Biochemist: What are we starting from, and how does it sit?

Structural biologist: A nanobody against a putative SAM-dependent methyltransferase from Desulfitobacteriaceae, possibly one domain of it. Structures and binding effects are computed, with no experimental test.

Biochemist: The target is MTFSLTLGPRLQSVASLVPLGARLGDIGTDHAYLPIALVEGRKITQAVAVDVHEGPFQSALAAVKLRRLEEVIDVRFGDGLKPLKAGEVDVLTLAGMGGKTMLEIFKARPEVLDFVTDLIVQPQGGEGAVRLSLLNSRWLLKTEQLIKEEERIYTVMAFSREEGCNLADLTLMKDVWYQRLSSRILEGTRSAEYQTIIDKLVWHFGPLILEEHSNLLQENLADYCVMLKRRLEQMKQSNKSETLERIKEVSEELALVEGIIEWQ

The nanobody, numbered sequentially, is QVQLVESGGGLVQAGGTLKLSCAASGSISRFLVMAWYRQAPGKQRELVASINRFDFTKYADSVKGRFTISKDNAENTLYLRMNSLKPEDTAVYYCKAIHRLSGSVYSYWGQGTQVTVSS

The predicted pose of the binder on its target:
Amino acid sequence: MTFSLTLGPRLQSVASLVPLGARLGDIGTDHAYLPIALVEGRKITQAVAVDVHEGPFQSALAAVKLRRLEEVIDVRFGDGLKPLKAGEVDVLTLAGMGGKTMLEIFKARPEVLDFVTDLIVQPQGGEGAVRLSLLNSRWLLKTEQLIKEEERIYTVMAFSREEGCNLADLTLMKDVWYQRLSSRILEGTRSAEYQTIIDKLVWHFGPLILEEHSNLLQENLADYCVMLKRRLEQMKQSNKSETLERIKEVSEELALVEGIIEWQ
Amino acid sequence: QVQLVESGGGLVQAGGTLKLSCAASGSISRFLVMAWYRQAPGKQRELVASINRFDFTKYADSVKGRFTISKDNAENTLYLRMNSLKPEDTAVYYCKAIHRLSGSVYSYWGQGTQVTVSS
Repeated sequence: MTFSLTLGPRLQSVASLVPLGARLGDIGTDHAYLPIALVEGRKITQAVAVDVHEGPFQSALAAVKLRRLEEVIDVRFGDGLKPLKAGEVDVLTLAGMGGKTMLEIFKARPEVLDFVTDLIVQPQGGEGAVRLSLLNSRWLLKTEQLIKEEERIYTVMAFSREEGCNLADLTLMKDVWYQRLSSRILEGTRSAEYQTIIDKLVWHFGPLILEEHSNLLQENLADYCVMLKRRLEQMKQSNKSETLERIKEVSEELALVEGIIEWQ
Repeated sequence: QVQLVESGGGLVQAGGTLKLSCAASGSISRFLVMAWYRQAPGKQRELVASINRFDFTKYADSVKGRFTISKDNAENTLYLRMNSLKPEDTAVYYCKAIHRLSGSVYSYWGQGTQVTVSS
């Protein structure tokens, strides 16, 4: 074939983080475009591609066959890591799925993970939970980045057993935000409530992403502010005391996100 | 890359003062965080103090008011001034730096310097 496969920006960001020479397992592979692009680009020589849904599985088989890569890309039908043998892959990619689903996949086959040195993930929701769960399992956060595709902003993260920041390191970076945002504390807010909201925001947006000044972060923060303002407007049409306490909580969160924007 | 070399440890009597230095092989002005950790025999390594690139500091409760972390960007050196030393401060003291390079984050440790506080 003389035609090169071109990945969209989201999958290209994932591909860029796969180590040279990786023994790759691509979970939820869909059309297998990621492992195909990596093999054709000579970043890796072989891969396993897994999908649990029959349509995506058949699409992956067809794409691999069309590219004449059947001998080096093994397409398997199954749930998460279940079709994998421990030790056959040392890098996993999981893109385009919910964070909760990713964590369930990891929990199901810890013996497969024992041989994996790098995880490259692109969760759709639950980004904070993915960060914390992997860090608590002694994975190191090596890279996190924002990428825009078709008017949506995605988070791509790389974790390593060997290189990066552990939970304690990232907590040092997170805790600086308590000082950075201290002027944004609304009257009557207790220190513990304030810190809990900041913790939520830092794990949601990304502790390393927040240390970089990027246009995509600014867009992400602005969108989050719009969402909070809409929630406040809806809640202000109620006169219940529970709703008033909720309004105070969301107002505190909004003030803190606005503070993050100004720091940037 | 970055190499961190601690110095200034030694034996000191309780109530005494020491100043630790951590010389970096590269520019420290762009490090995200630098920190001092310590490890007493049989214990886990613990944070003593940290300083970020904007000079915000954090201290462990056990050393607040006695220890001061600082850095000198021109000399690429991190300091820990330790006053009113106690036998409980006896430990190997480690320098740590967190640095972002080419989108990735790296942490570096020094080899440590022994501090011994006699009663």

Structural biologist: CDR1 and CDR2 lie against the target helix bearing Met173 and Gln179. CDR3 pairs its backbone with the target's strand at Lys142 and reaches Glu212.

Biochemist: What do Gly103→Arg and Val105→Ala do in CDR3?

Structural biologist: Predicted affinity is lower. Arg103 adds a hydrogen bond to the target's Gln145, while Ala105 keeps the backbone pairing but leaves its Cys165. Either mutation could be responsible.

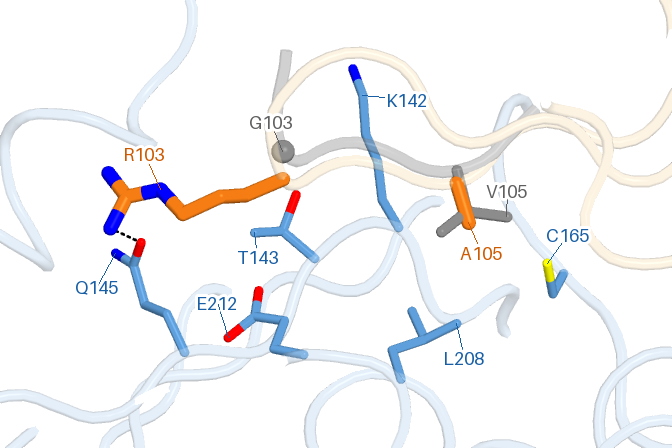
Gly103→Arg and Val105→Ala near target Gln145 and Cys165, with old side chains gray, new ones orange and target residues blue. These views use one predicted model apiece and draw its polar contacts as dashes; the discussion ignores those that don't recur across predictions.

Biochemist: And Ser102→Asn with Ser104→Phe, in the same loop?

Structural biologist: The modelled interface improves, making this the incumbent. Position 104 trades a hydrogen bond to the target's Thr143 for packing against Leu17, Lys142 and Thr143. Position 102 makes no lasting contact either way, so the ring is the likelier cause.

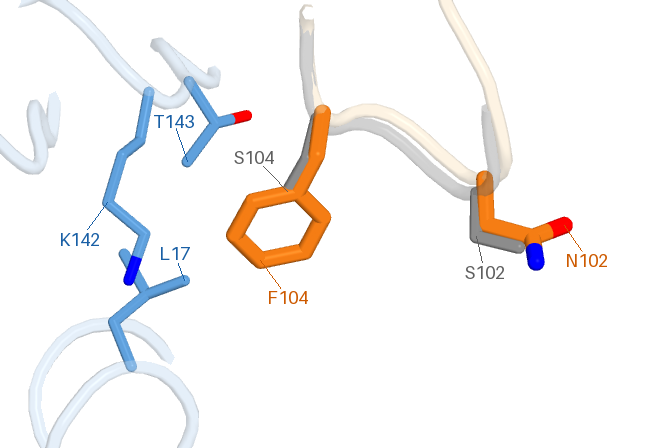
Ser102→Asn and Ser104→Phe, with target Leu17, Lys142 and Thr143.

Biochemist: What about Arg100→Leu and Val105→Thr, also in CDR3?

Structural biologist: Predicted affinity is higher, and both mutations carry forward. Leu100 still rests on the target's Leu208 and Glu212, without arginine's salt bridge. Thr105 leaves Leu208 but adds a hydrogen bond to the target's Lys142 backbone. Their contributions can't be separated.

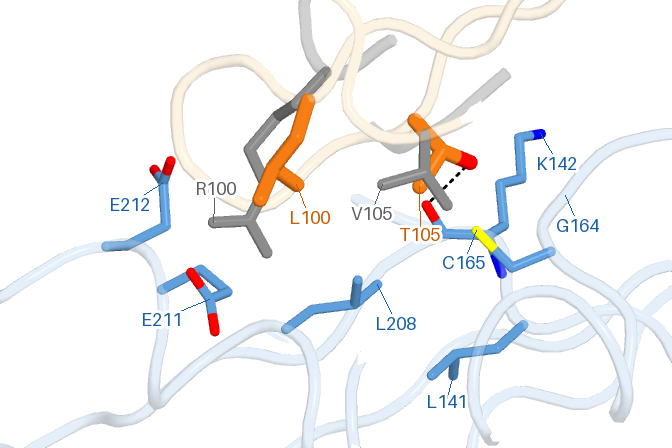
Arg100→Leu and Val105→Thr, with target Lys142, Leu208 and Glu212.

Biochemist: Phe56→Ile in CDR2, with Ser107→Val in CDR3?

Structural biologist: The modelled interface deteriorates. The incumbent's Phe56 covers the target's Leu172, Asp175, Val176 and Gln179; isoleucine reaches only Gln179. Position 107 swaps a backbone hydrogen bond to target Glu163 for packing on Gly164. Reduced helix coverage may matter in this pose.

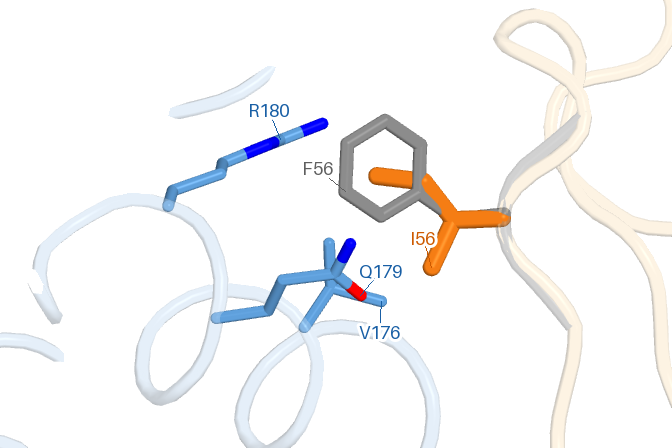
Phe56→Ile by target Val176, Gln179 and Arg180, with the old binder overlaid on the new pose.

Biochemist: How do Asn52→Phe and Lys58→Gln fare in CDR2?

Structural biologist: They give lower predicted affinity. Phe52 adds packing on the target's Val176 but cannot make asparagine's hydrogen bond to the Leu172 backbone, a possible cost. Position 58 only grazes the target before and after.

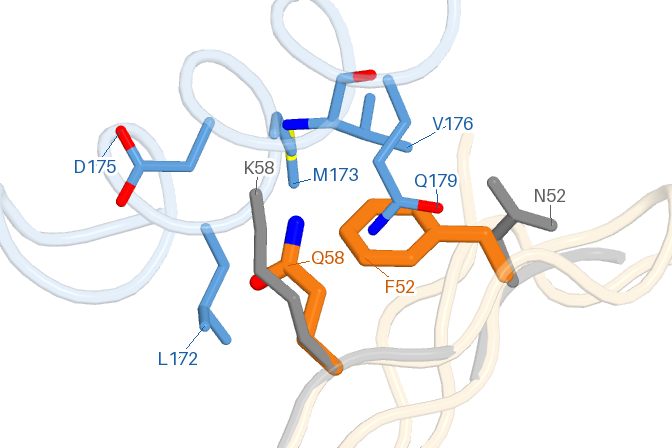
Asn52→Phe and Lys58→Gln by target Leu172 and Val176, with the old binder overlaid on the new pose.

Biochemist: Back in CDR3, Gly103→Gln and Ser107→Arg?

Structural biologist: Predicted affinity is far lower. Gln103 keeps glycine's backbone hydrogen bonds to the target's Thr143 and Glu212, and Arg107 gains a salt bridge to its Asp169. Binder Tyr37 and Asn52 lose hydrogen bonds, but the contacts don't readily explain so large a drop.

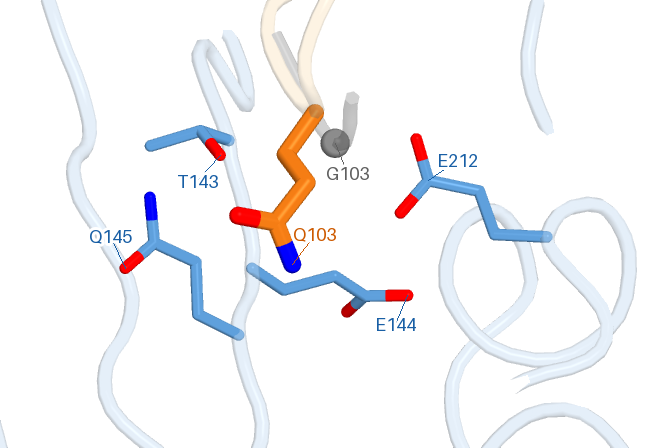
Gly103→Gln, with target Thr143, Gln145 and Glu212.

Biochemist: Leu32→Phe in CDR1, with Phe104→His in CDR3?

Structural biologist: The modelled interface is about as good, so the incumbent stays. The pose shifts, and position 32 extends from the target's Met173 to Val176 and Glu211, while His104 touches only Thr143. Gain and loss may cancel.

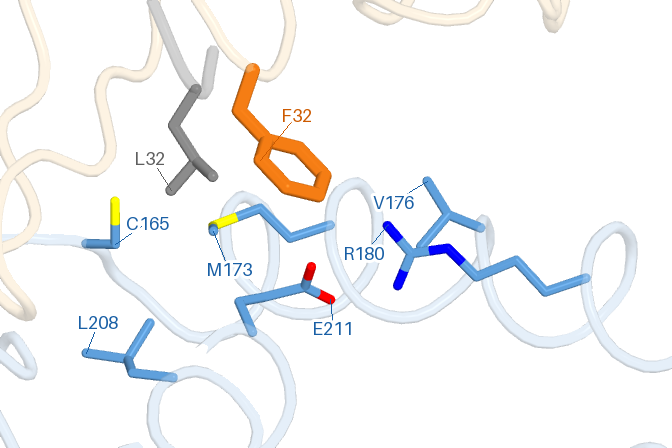
Leu32→Phe, with target Met173, Val176 and Glu211.

Biochemist: What happens with Phe56→Thr and Thr57→Asp in CDR2?

Structural biologist: This variant's modelled interface deteriorates. Small, polar Thr56 merely brushes the target helix that the ring covered, and position 57 loses its faint touch on target Leu172. Lost packing seems the likelier cause.

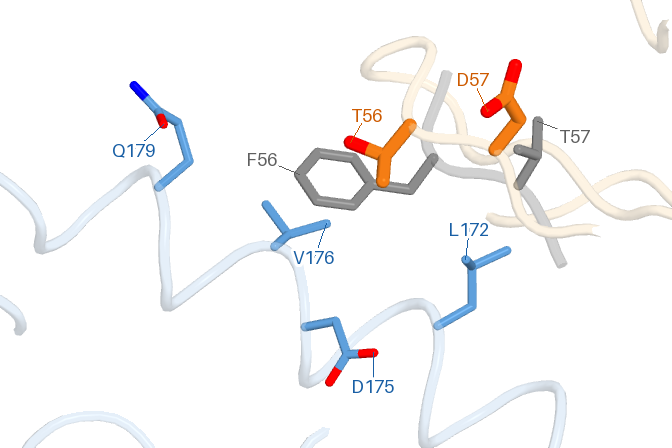
Phe56→Thr and Thr57→Asp, with target Leu172, Val176 and Gln179.

Biochemist: And Leu100→Lys with Gly103→Glu in CDR3?

Structural biologist: Much lower predicted affinity, with a shifted pose. Lys100 forms a salt bridge with the target's Glu212 but abandons Leu208, and position 103 loses its backbone bond to Glu212. Every variant replacing Gly103 has fared worse, suggesting the loop needs glycine's smallness or flexibility, though none isolates it.

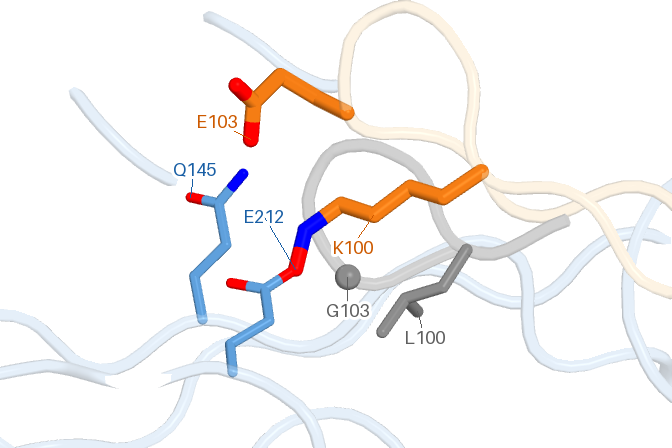
Leu100→Lys and Gly103→Glu by target Gln145 and Glu212, with the old binder overlaid on the new pose.

Biochemist: Arg53→Asn in CDR2, with Thr105→Asn in CDR3?

Structural biologist: The modelled interface deteriorates sharply. The binder moves, position 53 loses its salt bridge to the target's Glu211, and position 105 no longer pairs with the Lys142 backbone. Both plausibly serve as anchors.

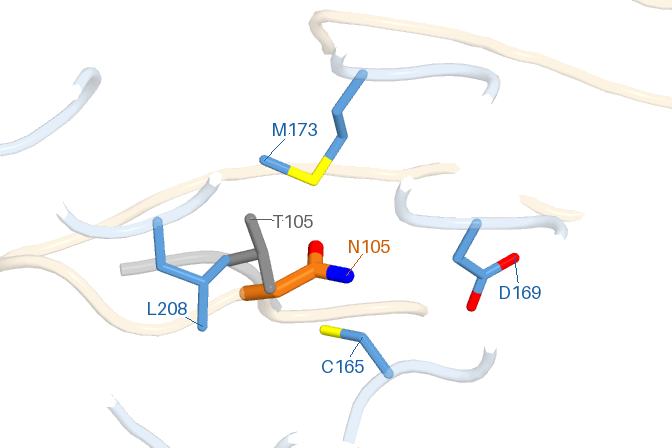
Thr105→Asn by target Cys165 and Met173, with the old binder overlaid on the new pose.

Biochemist: What about Phe54→Asp in CDR2 and Thr105→Ala in CDR3?

Structural biologist: Predicted affinity is higher, and this becomes the incumbent. In a shifted pose, Asp54 replaces the ring's helix packing with a salt bridge to the target's Arg180 and contact with Trp263. Ala105 retains the backbone pairing and touches target Cys165 and Leu208. Alanine also appeared in a weaker variant, so the charge pairing may matter more.

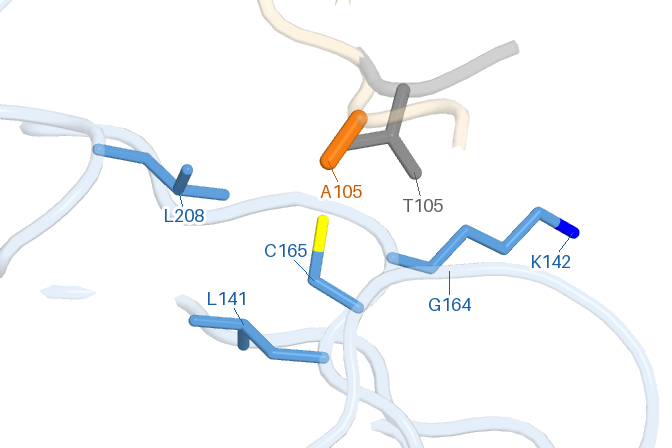
Thr105→Ala, with target Lys142, Cys165 and Leu208.

Biochemist: Asn52→Ile and Arg53→Glu, both in CDR2?

Structural biologist: Here predicted affinity is lower. Ile52 adds packing on the target's Leu172. Glu53 pairs with target Arg180, but faces the like-charged Glu211, arginine's former partner, and binder Asp54 loses its own bridge to Arg180. The neighboring acids may compete.

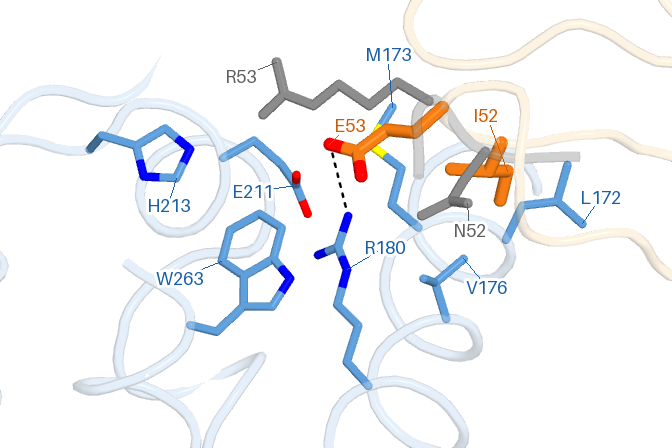
Asn52→Ile and Arg53→Glu, with target Leu172, Arg180 and Glu211.

Biochemist: Asp55→Gly with Phe56→Ile, in that same loop?

Structural biologist: Predicted affinity is essentially unchanged, and the incumbent stands. Position 55 has no stable contact either way. Ile56 keeps the target's Gln179 and loses Arg180. The ring covers less helix in this pose, perhaps making it more dispensable.

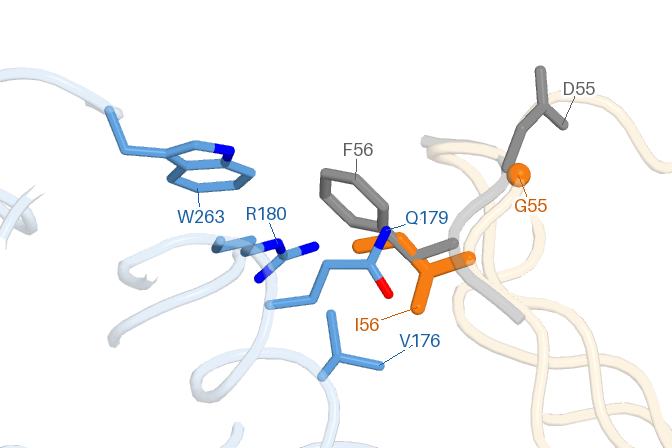
Asp55→Gly and Phe56→Ile, with target Gln179 and Arg180.

Biochemist: And Arg53→Tyr with Lys58→Gln, again in CDR2?

Structural biologist: The modelled interface holds level, leaving the incumbent in place. Tyr53 hydrogen-bonds to the target's Glu211 without placing a positive charge beside Arg180. Gln58 exchanges a salt bridge to target Asp175 for packing there and a hydrogen bond to the Leu172 backbone. Neutral polar contacts apparently suffice.

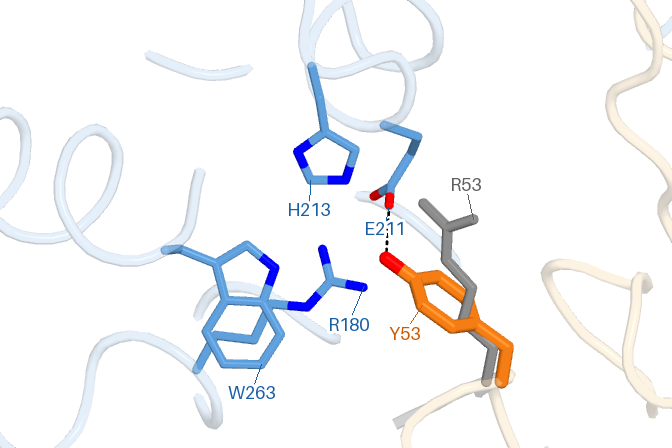
Arg53→Tyr, with target Arg180 and Glu211.

Biochemist: Which design comes out best overall?

Structural biologist: The one carrying Phe54→Asp, Arg100→Leu, Ser102→Asn, Ser104→Phe and Val105→Ala. Its interface is confidently modelled, and its predicted affinity is far higher than the starting design's.

Its sequence is QVQLVESGGGLVQAGGTLKLSCAASGSISRFLVMAWYRQAPGKQRELVASINRDDFTKYADSVKGRFTISKDNAENTLYLRMNSLKPEDTAVYYCKAIHLLNGFAYSYWGQGTQVTVSS

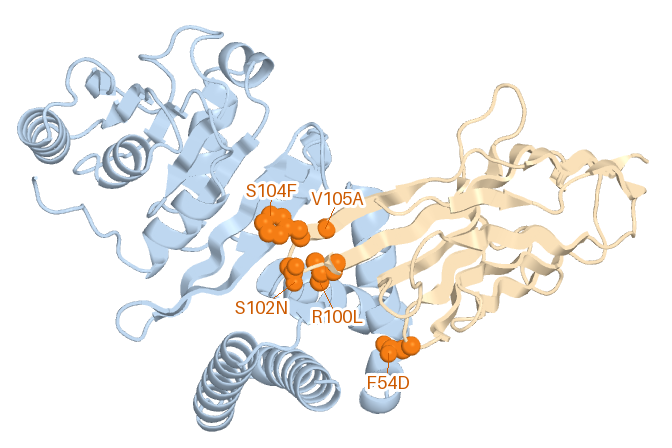
The final complex, with the target pale blue, the binder pale orange and side chains that differ from the start as orange spheres.

Biochemist: So what does this target want from a binder?

Structural biologist: In CDR3, the predictions favor leucine at 100 against the target's Leu208, glycine at 103, an aromatic ring at 104 near its Leu17, and a compact residue at 105 preserving backbone pairing with its Lys142. Along the helices, they favor hydrophobic residues at 32 and 56, a hydrogen-bond donor at 53 for the target's Glu211, and aspartate at 54 for its Arg180.

With the caveat that mutations came in pairs, they disfavor replacing Gly103 or Ser107, hydrophobic residues at 52, an acid at 53, threonine at 56 and asparagine at 105. An added salt bridge alone doesn't guarantee a better modelled interface.